# Mutating a minibinder against 3-hydroxyacyl-ACP dehydratase

The target was 3-hydroxyacyl-ACP dehydratase from Chitinophagaceae.

Target sequence: MTVNAENITSLIPQRDPFVMIDNLLHDDEVRTNTNFTIRAENIFMSGNHLSAAALVENIAQTAAAGAGYKAISQDSPVLVGFIGAIKNLEIGELPEVGDVLETETKLVNTVFNVSIVEGVVTCNGRKLASCEMKIFLQPKP

Starting binder sequence: DESEARDFLRLLRKVRKQNPDLSAASFYEMVAAELVVLARADGSKNVEILFSELDADGFRARYRSGGEERELVVRD

Backbone model:
Amino acid sequence: MTVNAENITSLIPQRDPFVMIDNLLHDDEVRTNTNFTIRAENIFMSGNHLSAAALVENIAQTAAAGAGYKAISQDSPVLVGFIGAIKNLEIGELPEVGDVLETETKLVNTVFNVSIVEGVVTCNGRKLASCEMKIFLQPKP
Amino acid sequence: DESEARDFLRLLRKVRKQNPDLSAASFYEMVAAELVVLARADGSKNVEILFSELDADGFRARYRSGGEERELVVRD
């Protein structure tokens, strides 16, 4: 475990109730891994299930956490990212309260201030979501 | 569906207004995540996101799916 839930907001610009990652488990040049436990009060809850948008946001925040960790490690400013485009989005079954999301992003390419990542969310060994995501990065205001 | 998306986006605006620490960037990322899913319900797996905010009364979110531009207007 590289960064725990108490310190995760040092890596990303999101604050409660918008935070969708708990722990940064691993980060290297290509891969970033997080987990997240689904709670009943989560803003994305829809009935007994977490909405599909939460899975997309969890992927985006996982990529942001990896970028934030790299920036801090290099004594560089943490950049702010936002979703600019999605390709090949697949959504499976939606998870419930108590489920633990395990998310991996792979950095495919960075061109200027745009990062392209592939993201996969799993729970109990089953894929819940996957996509390729373009994330625009800019300095924190 | 579109109605549920509008309700959720209104909730996000309300939460942002009640929590001044929430940045515009984080709000727009939450909106983008919802729009991606809404666009997927139309059968497209590829979505480009375009934003414009109207004013204090609401915002306009535009997205491109399957080569066509669509929009969702949300007012308080």

All structures and changes in binding described here were predicted by computer, and none was measured experimentally.

## Glu34 to Ile

Glu34, in the binder's second helix, only grazed the target's Ala53. With Ile there, the design ranked about level with the start, which remained the current lead. Ile made the same glancing contact, suggesting that this position contributed little to the interface.

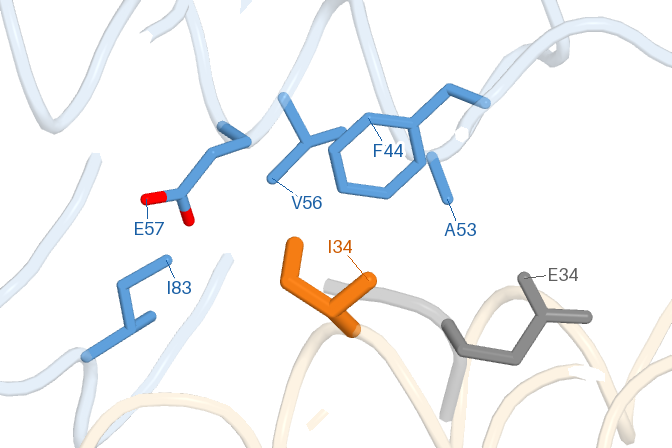
Glu34 to Ile near the target's Ala53, Val56 and Glu57, with the old side chain gray, the new one orange and target residues blue. Throughout, dashed lines are the polar contacts of just the one model drawn; a bond that most other predictions lack is treated as absent in the text.

## Phe27 to Ala

Phe27, in the same helix, lightly touched the target's Phe18. The Ala design ranked lower and was dropped. Ala made no lasting target contact, although binder Leu11 and Ala25 now reached the target's Ile43 and Phe82, respectively. The ring may have mattered more for supporting the binder's fold than for touching the target.

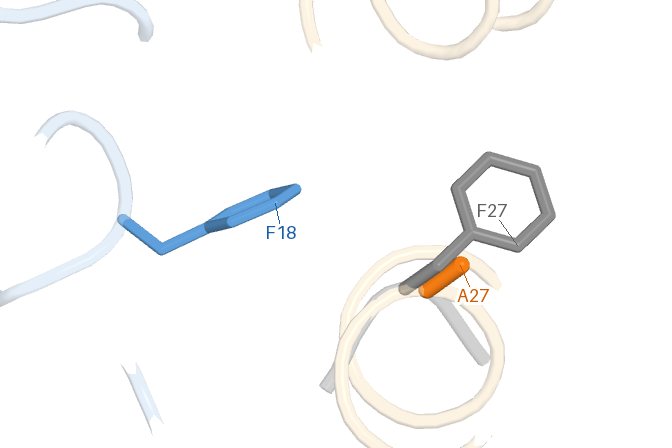
Phe27 to Ala, with the target's Phe18.

## Leu12 to Phe, Met30 to Arg and Ile49 to Val

Leu12, in the first helix, rested on the target's Phe18 and Ile43, and Met30, in the second, on its Phe18, Phe44 and Glu57. Ile49, in the first strand, lay against and shared a backbone hydrogen bond with the target's Gly84.

Together the mutations ranked lower and were discarded. Phe12 lost Ile43, Arg30 lost Glu57, and Val49 only brushed Gly84, without the hydrogen bond. Any of these losses could have contributed.

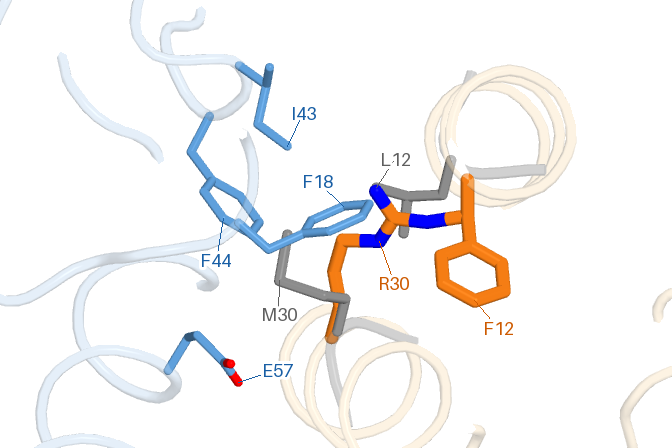
Met30 to Arg and Leu12 to Phe, with the target's Phe18, Ile43, Phe44 and Glu57.

## Arg16 to Phe, Ser26 to Val and Tyr28 to Trp

Ser26, in the second helix, sat against the target's Gln14 and Phe18. Neither nearby Tyr28 nor Arg16, in the first helix, had a stable target contact.

This design ranked higher and became the current lead. Val26 lay on the target's Pro13 and Gln14, Phe16 skimmed its Phe18, and Trp28 stayed clear of the target. Binder Val36 also gained the target's Leu89. More nonpolar surface against the Pro13 to Phe18 loop plausibly helped, but no mutation could be credited individually.

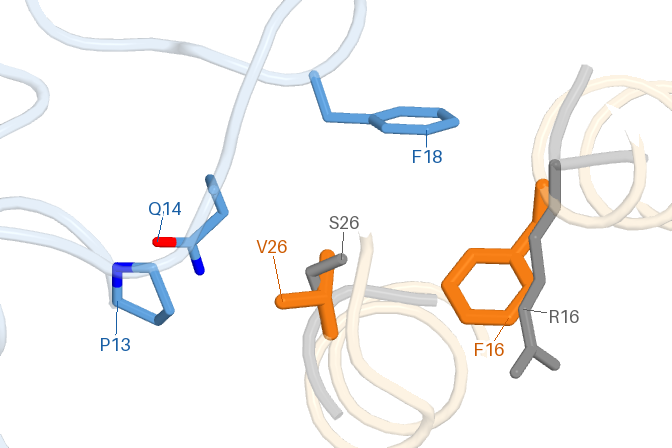
Ser26 to Val and Arg16 to Phe, with the target's Pro13, Gln14 and Phe18.

## Glu29 to Gly, Ala33 to Phe and Arg40 to Ala

Along the second helix, Glu29 hydrogen-bonded to the target's Gln14 and touched its Ile83 and similarly charged Glu57. Ala33 fitted against the target's Ala53 and Val56, and Arg40 against its Leu89 and Ile91.

The ranking fell far below the current lead, which was kept. Gly29 and Ala40 retained only faint contacts, while Phe33 met the target's Phe44, Ala53 and Ala54. Binder Val36, Val37 and Ile49 also lost packing. The large ring may have displaced the helix, or glycine may have loosened it.

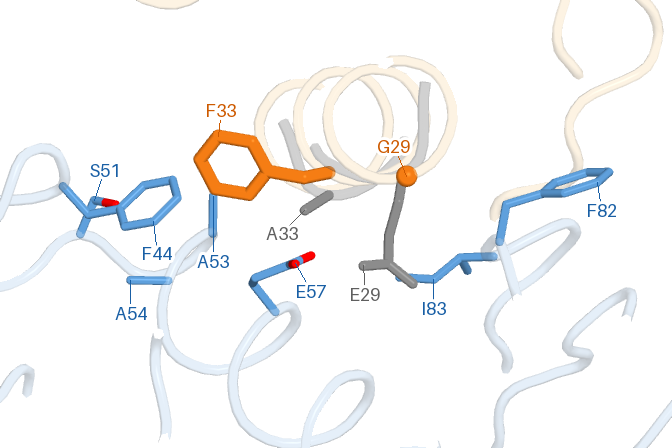
Glu29 to Gly and Ala33 to Phe, with target residues including Phe44, Ala53, Glu57 and Ile83.

## Val47 to Lys

Val47, in the binder's first strand, was hydrogen-bonded backbone to backbone with the target's Ile86. Lys ranked far lower and was rejected. No reliable bound arrangement was predicted. Lys has the same backbone groups as Val, so the likely problem was a long, charged side chain where the paired strands needed a nonpolar one.

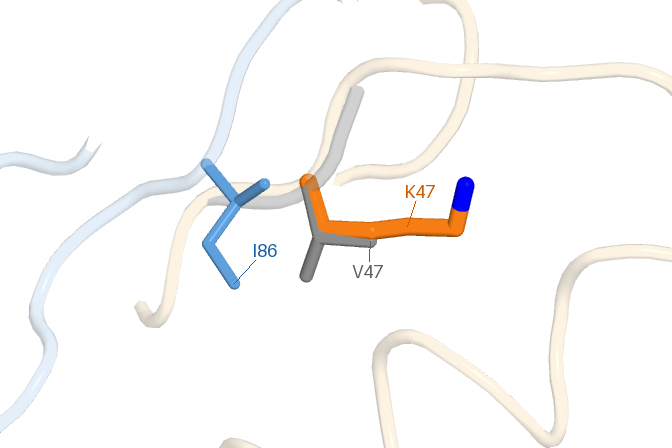
Val47 to Lys, with the target's Ile86.

## Phe8 to Tyr, Met30 to Lys and Arg40 to Glu

Phe8, in the first helix, lay on the target's Ile43 and Phe44. Met30 touched the target's Phe18, Phe44 and Glu57, and Arg40 its Leu89 and Ile91.

This combination ranked much lower, leaving the current lead in place. Lys30 kept both aromatic contacts and formed a salt bridge with Glu57, but Tyr8 hardly reached its partners and Glu40 lost Ile91. The new ion pair apparently could not offset poorer packing or the cost of placing charge beside hydrophobic rings.

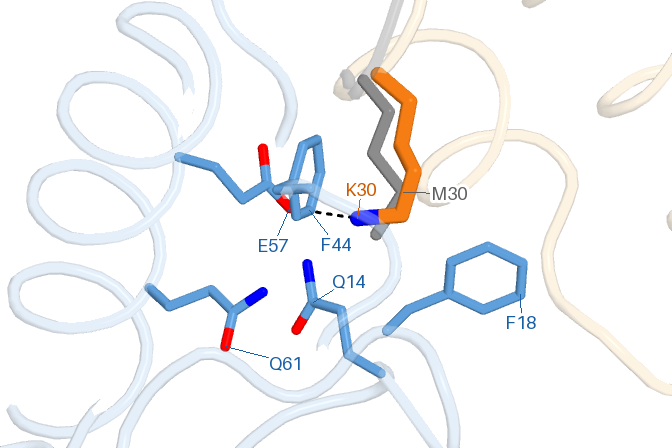
Met30 to Lys, with target residues including Phe18, Phe44 and Glu57.

## Glu29 to Leu

Glu29 made its hydrogen bond to the target's Gln14 while lying against Ile83 and the negative Glu57. Replacing it with Leu gave a lower ranking, and Glu stayed. Leu rested on the target's Phe82 and Ile83 but could make no side-chain hydrogen bond. Removing the charge repulsion was not enough, perhaps because this site also needed a polar partner.

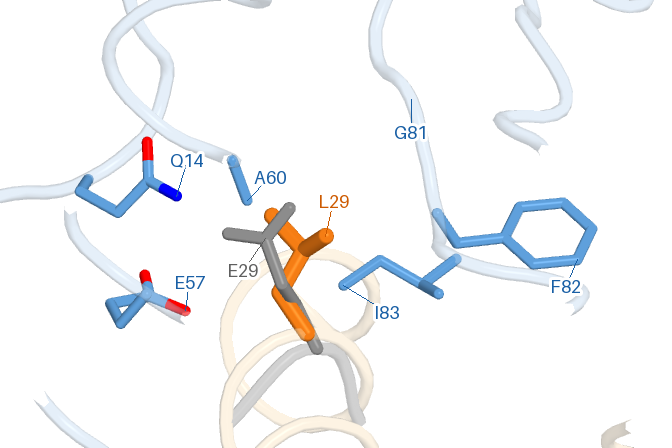
Glu29 to Leu, with target residues including Gln14, Glu57, Phe82 and Ile83.

## Val47 to Asp

Here Val47, the backbone partner of the target's Ile86, became Asp. The design ranked far lower and was set aside. As with Lys, no dependable complex emerged. Since both charge signs fared badly, the position probably needed nonpolar character, and valine's preference for strands may also have mattered.

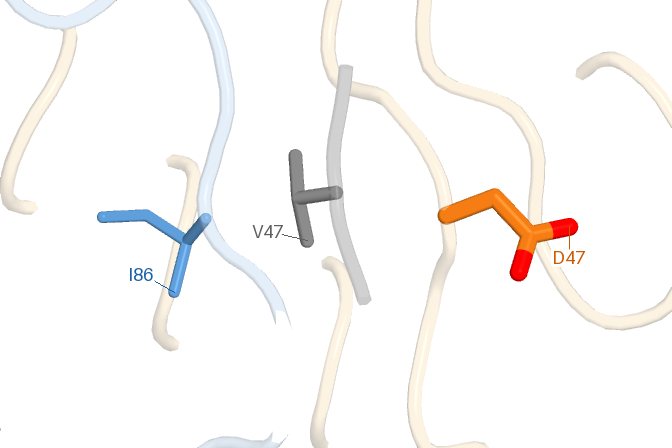
Val47 to Asp, laid onto the earlier design's pose, with the target's Ile86.

## Ala25 to Val

Ala25, early in the second helix, touched the target's Val80. Val ranked below the current lead and was not retained. It kept Val80 and added the target's Phe82, so the contacts did not explain the decline. One possibility is that the branched side chain suited the helix less well.

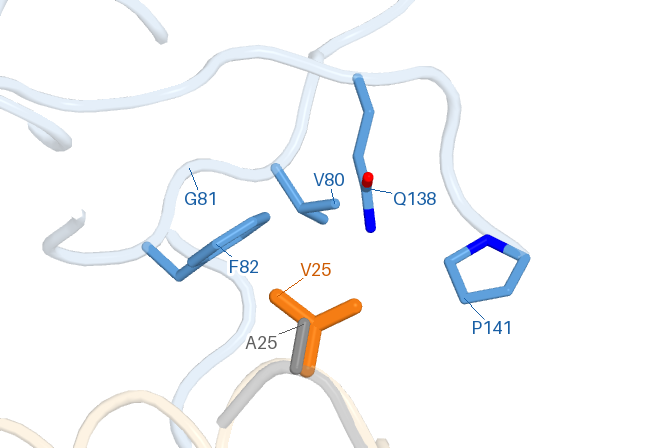
Ala25 to Val, with target residues including Val80, Gly81 and Phe82.

## Met30 to Ala, Ala33 to Ile and Glu48 to Tyr

Met30 lay among the target's Phe18, Phe44 and Glu57, with Ala33 a turn away on the target's Ala53 and Val56. Glu48, in the first strand, grazed the target's Gly84 and Ala85.

The resulting design ranked lower and went no further. Ala30 lost steady contact with the target, while Ile33 additionally reached Phe44 and Glu57, and Tyr48 settled on Ala85. Extra bulk at position 33 seemingly could not replace that removed from position 30, though the effects were not separated.

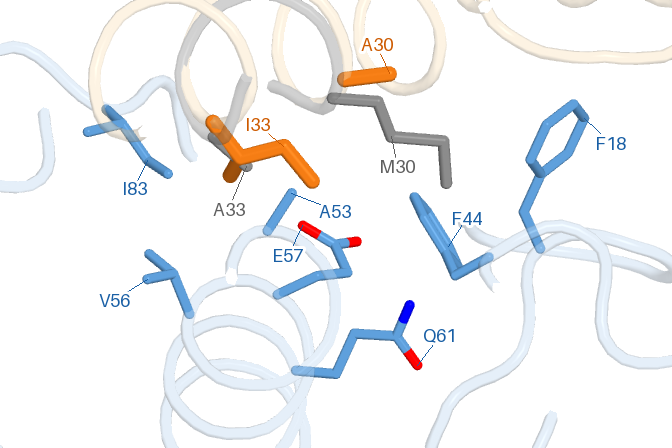
Ala33 to Ile and Met30 to Ala, with target residues including Phe18, Phe44, Val56 and Glu57.

## Phe16 to Ile, Arg40 to Leu and Lys45 to Met

Phe16 brushed the target's Phe18, and Arg40 lay on its Leu89 and Ile91. Lys45, in the loop before the first strand, both touched and made backbone hydrogen bonds with the target's Asn88 and Leu89.

A much lower ranking followed, and none of the mutations was kept. Ile16 rested on Phe18, Leu40 kept its partners, and Met45 preserved the hydrogen bonds but lost packing on Leu89. These small differences hardly explained the drop, although losing positive charge near the target's Glu90 might have contributed.

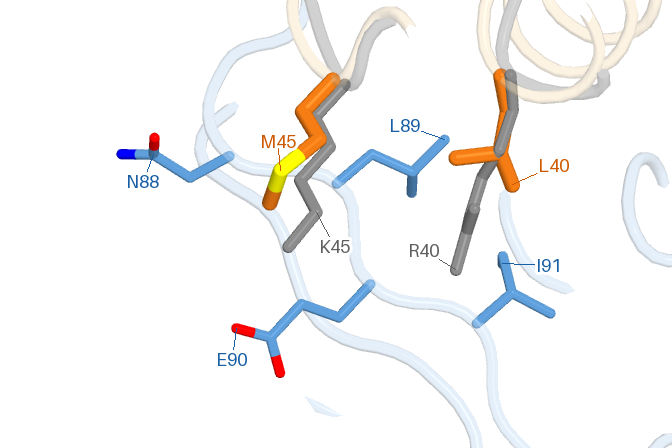
Lys45 to Met and Arg40 to Leu, with the target's Asn88, Leu89, Glu90 and Ile91.

## Val36 to Leu

Val36, in the second helix, nestled against the target's Ile86 and Leu89. Leu ranked far lower, so Val remained. Leu kept only Ile86, and binder Lys45 also lost its packing on Leu89, while gaining a salt bridge to the target's Glu90. The longer side chain probably fitted poorly and shifted this end of the interface.

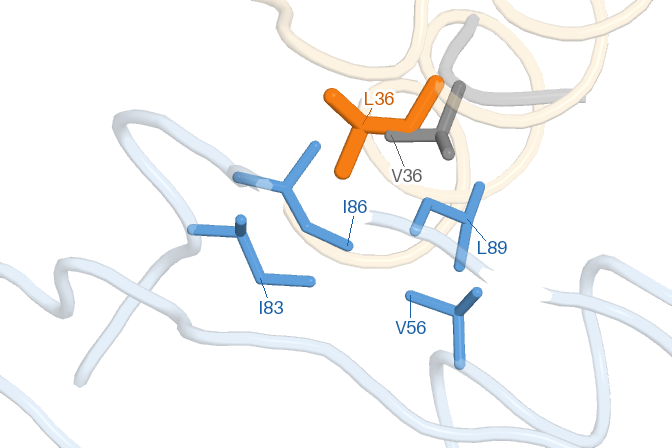
Val36 to Leu, with the target's Val56, Ile83, Ile86 and Leu89.

## Met30 to Leu

Met30, set against the target's Phe18, Phe44 and Glu57, was changed to Leu. The design ranked far higher and took over as the current lead. Leu touched the same residues, and binder Glu34 now packed against the target's Ala53. Such similar contacts left the large gain mostly unexplained, but the less flexible Leu may have filled the hydrophobic site more snugly.

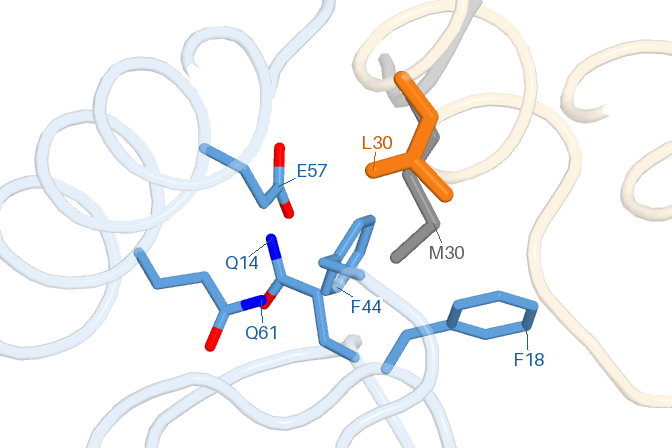
Met30 to Leu, with target residues including Phe18, Phe44 and Glu57.

## Glu29 to Asn, Leu30 to Arg and Glu48 to Phe

Glu29 still hydrogen-bonded to the target's Gln14 and touched its Glu57, Ala60 and Ile83. Leu30 contacted the target's Phe18, Phe44 and Glu57, and Glu48 skimmed its Gly84 and Ala85.

This design ranked far lower, and the current lead stood. Asn29 hydrogen-bonded to the backbone of the target's Gly81 and Ile83, and Phe48 lay on its Ala85 and Lys87. Arg30 kept Phe44 and made a backbone hydrogen bond to Glu57, but lost Phe18. Charge at position 30 was again a suspect, without being isolated.

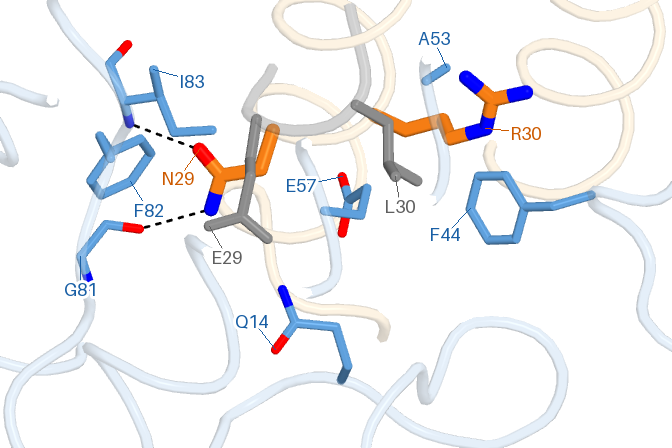
Glu29 to Asn and Leu30 to Arg, with target residues including Phe44, Glu57, Gly81 and Ile83.

## Asn46 to Leu

Asn46, in the first strand, leaned on the target's Lys87 and hydrogen-bonded to the backbone of its Asn88. With Leu the ranking was far lower, and the mutation was discarded. The binder had no convincing predicted placement. Leu is similar in size but lacks the amide, which probably helped align the strands.

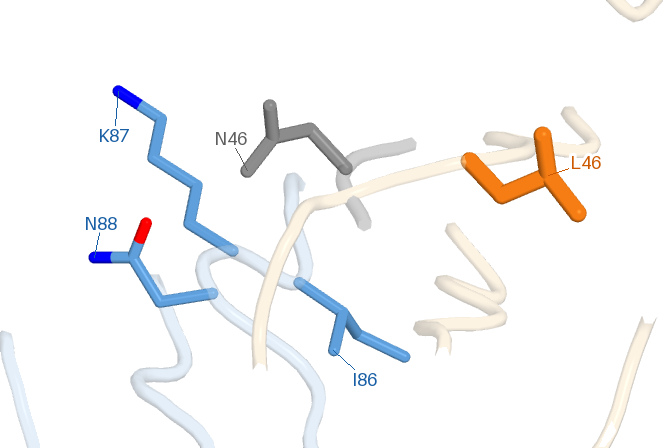
Asn46 to Leu, laid onto the earlier design's pose, with the target's Ile86, Lys87 and Asn88.

## Glu29 to Asn

Glu29, bonded to the target's Gln14 and close to its Glu57, became Asn with no accompanying mutation. This design ranked higher and became the current lead. Asn touched the target's Ile83 and hydrogen-bonded to the backbone of Gly81 and Ile83. The first helix's contacts also shifted, with binder Leu12 moving from the target's Phe18 to Ile43 and Phe44.

Asn likely succeeded where Leu had not because it removed the repulsion while still making hydrogen bonds. The earlier drop with Asn29 therefore pointed to Arg30, Phe48 or the combination.

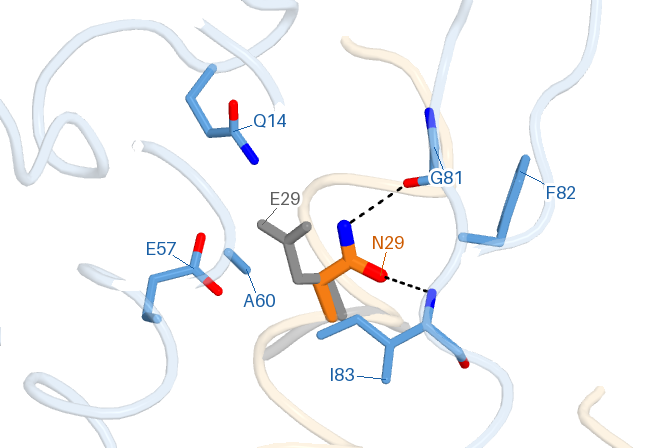
Glu29 to Asn, with target residues including Gln14, Glu57, Gly81 and Ile83.

## Val15 to Ser, Val26 to Leu and Val37 to Thr

Val15, in the first helix, touched the target's Pro17, Phe18 and Ile43. In the second helix, Val26 met the target's Pro13, Gln14 and Phe18, and Val37 its Ala52 and Ala53.

The design ranked much lower and was not adopted. Ser15 had no persistent contact, Leu26 lost Pro13, and Thr37 lost Ala53. Binder Leu12 and Leu22 also lost partners. Reduced nonpolar packing was the likely cause, though each mutation's share was unknown.

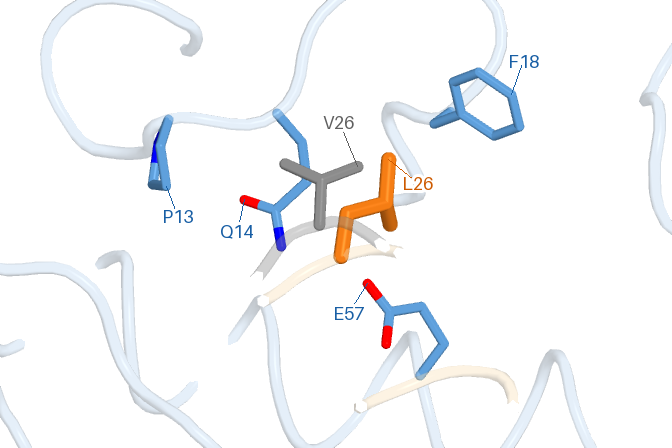
Val26 to Leu, with the target's Pro13, Gln14, Phe18 and Glu57.

## The final design

The best design carried Arg16 to Phe, Ser26 to Val, Tyr28 to Trp, Glu29 to Asn and Met30 to Leu. It ranked far higher than the start, with a confidently predicted interface.

Final binder sequence: DESEARDFLRLLRKVFKQNPDLSAAVFWNLVAAELVVLARADGSKNVEILFSELDADGFRARYRSGGEERELVVRD

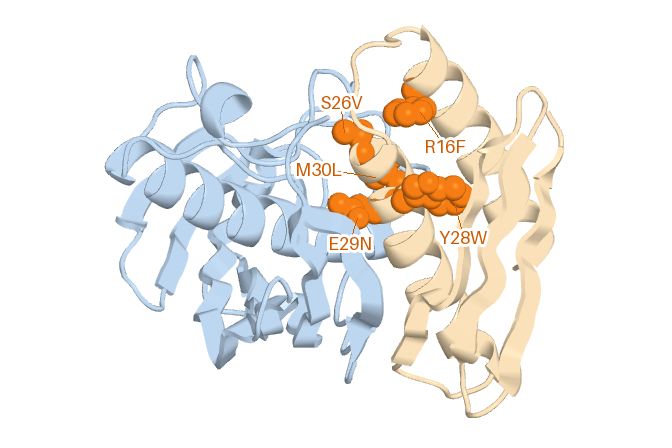
The whole final complex, with the target pale blue, the binder pale orange and side chains that differ from the start as orange spheres.

## What this target wants from a binder

The predictions favored nonpolar coverage of the target's Pro13, Pro17, Phe18, Ile43 and Phe44, supplied by binder Phe8, Leu12, Val15, Phe16, Val26 and especially Leu30. Beside that patch, they favored a neutral hydrogen-bonding Asn29 facing the backbone of the target's Gly81 and Ile83.

Compact side chains suited the second helix at Ala25 and Val36, and probably at Ala33 and Val37, while Arg40 reached the target's Ile91. Binder residues 45 to 49 paired with the target's Gly84 to Leu89, where the predictions favored an amide at position 46 and a nonpolar Val47.

The clearest things to avoid were charge at binder position 47, Leu at 29, 36 or 46, Val at 25, and trimming Phe27 to Ala. Charge at position 30 and changes to Arg40 also looked unfavorable, though they were tested only in combinations. Added contacts or salt bridges alone did not ensure stronger predicted binding.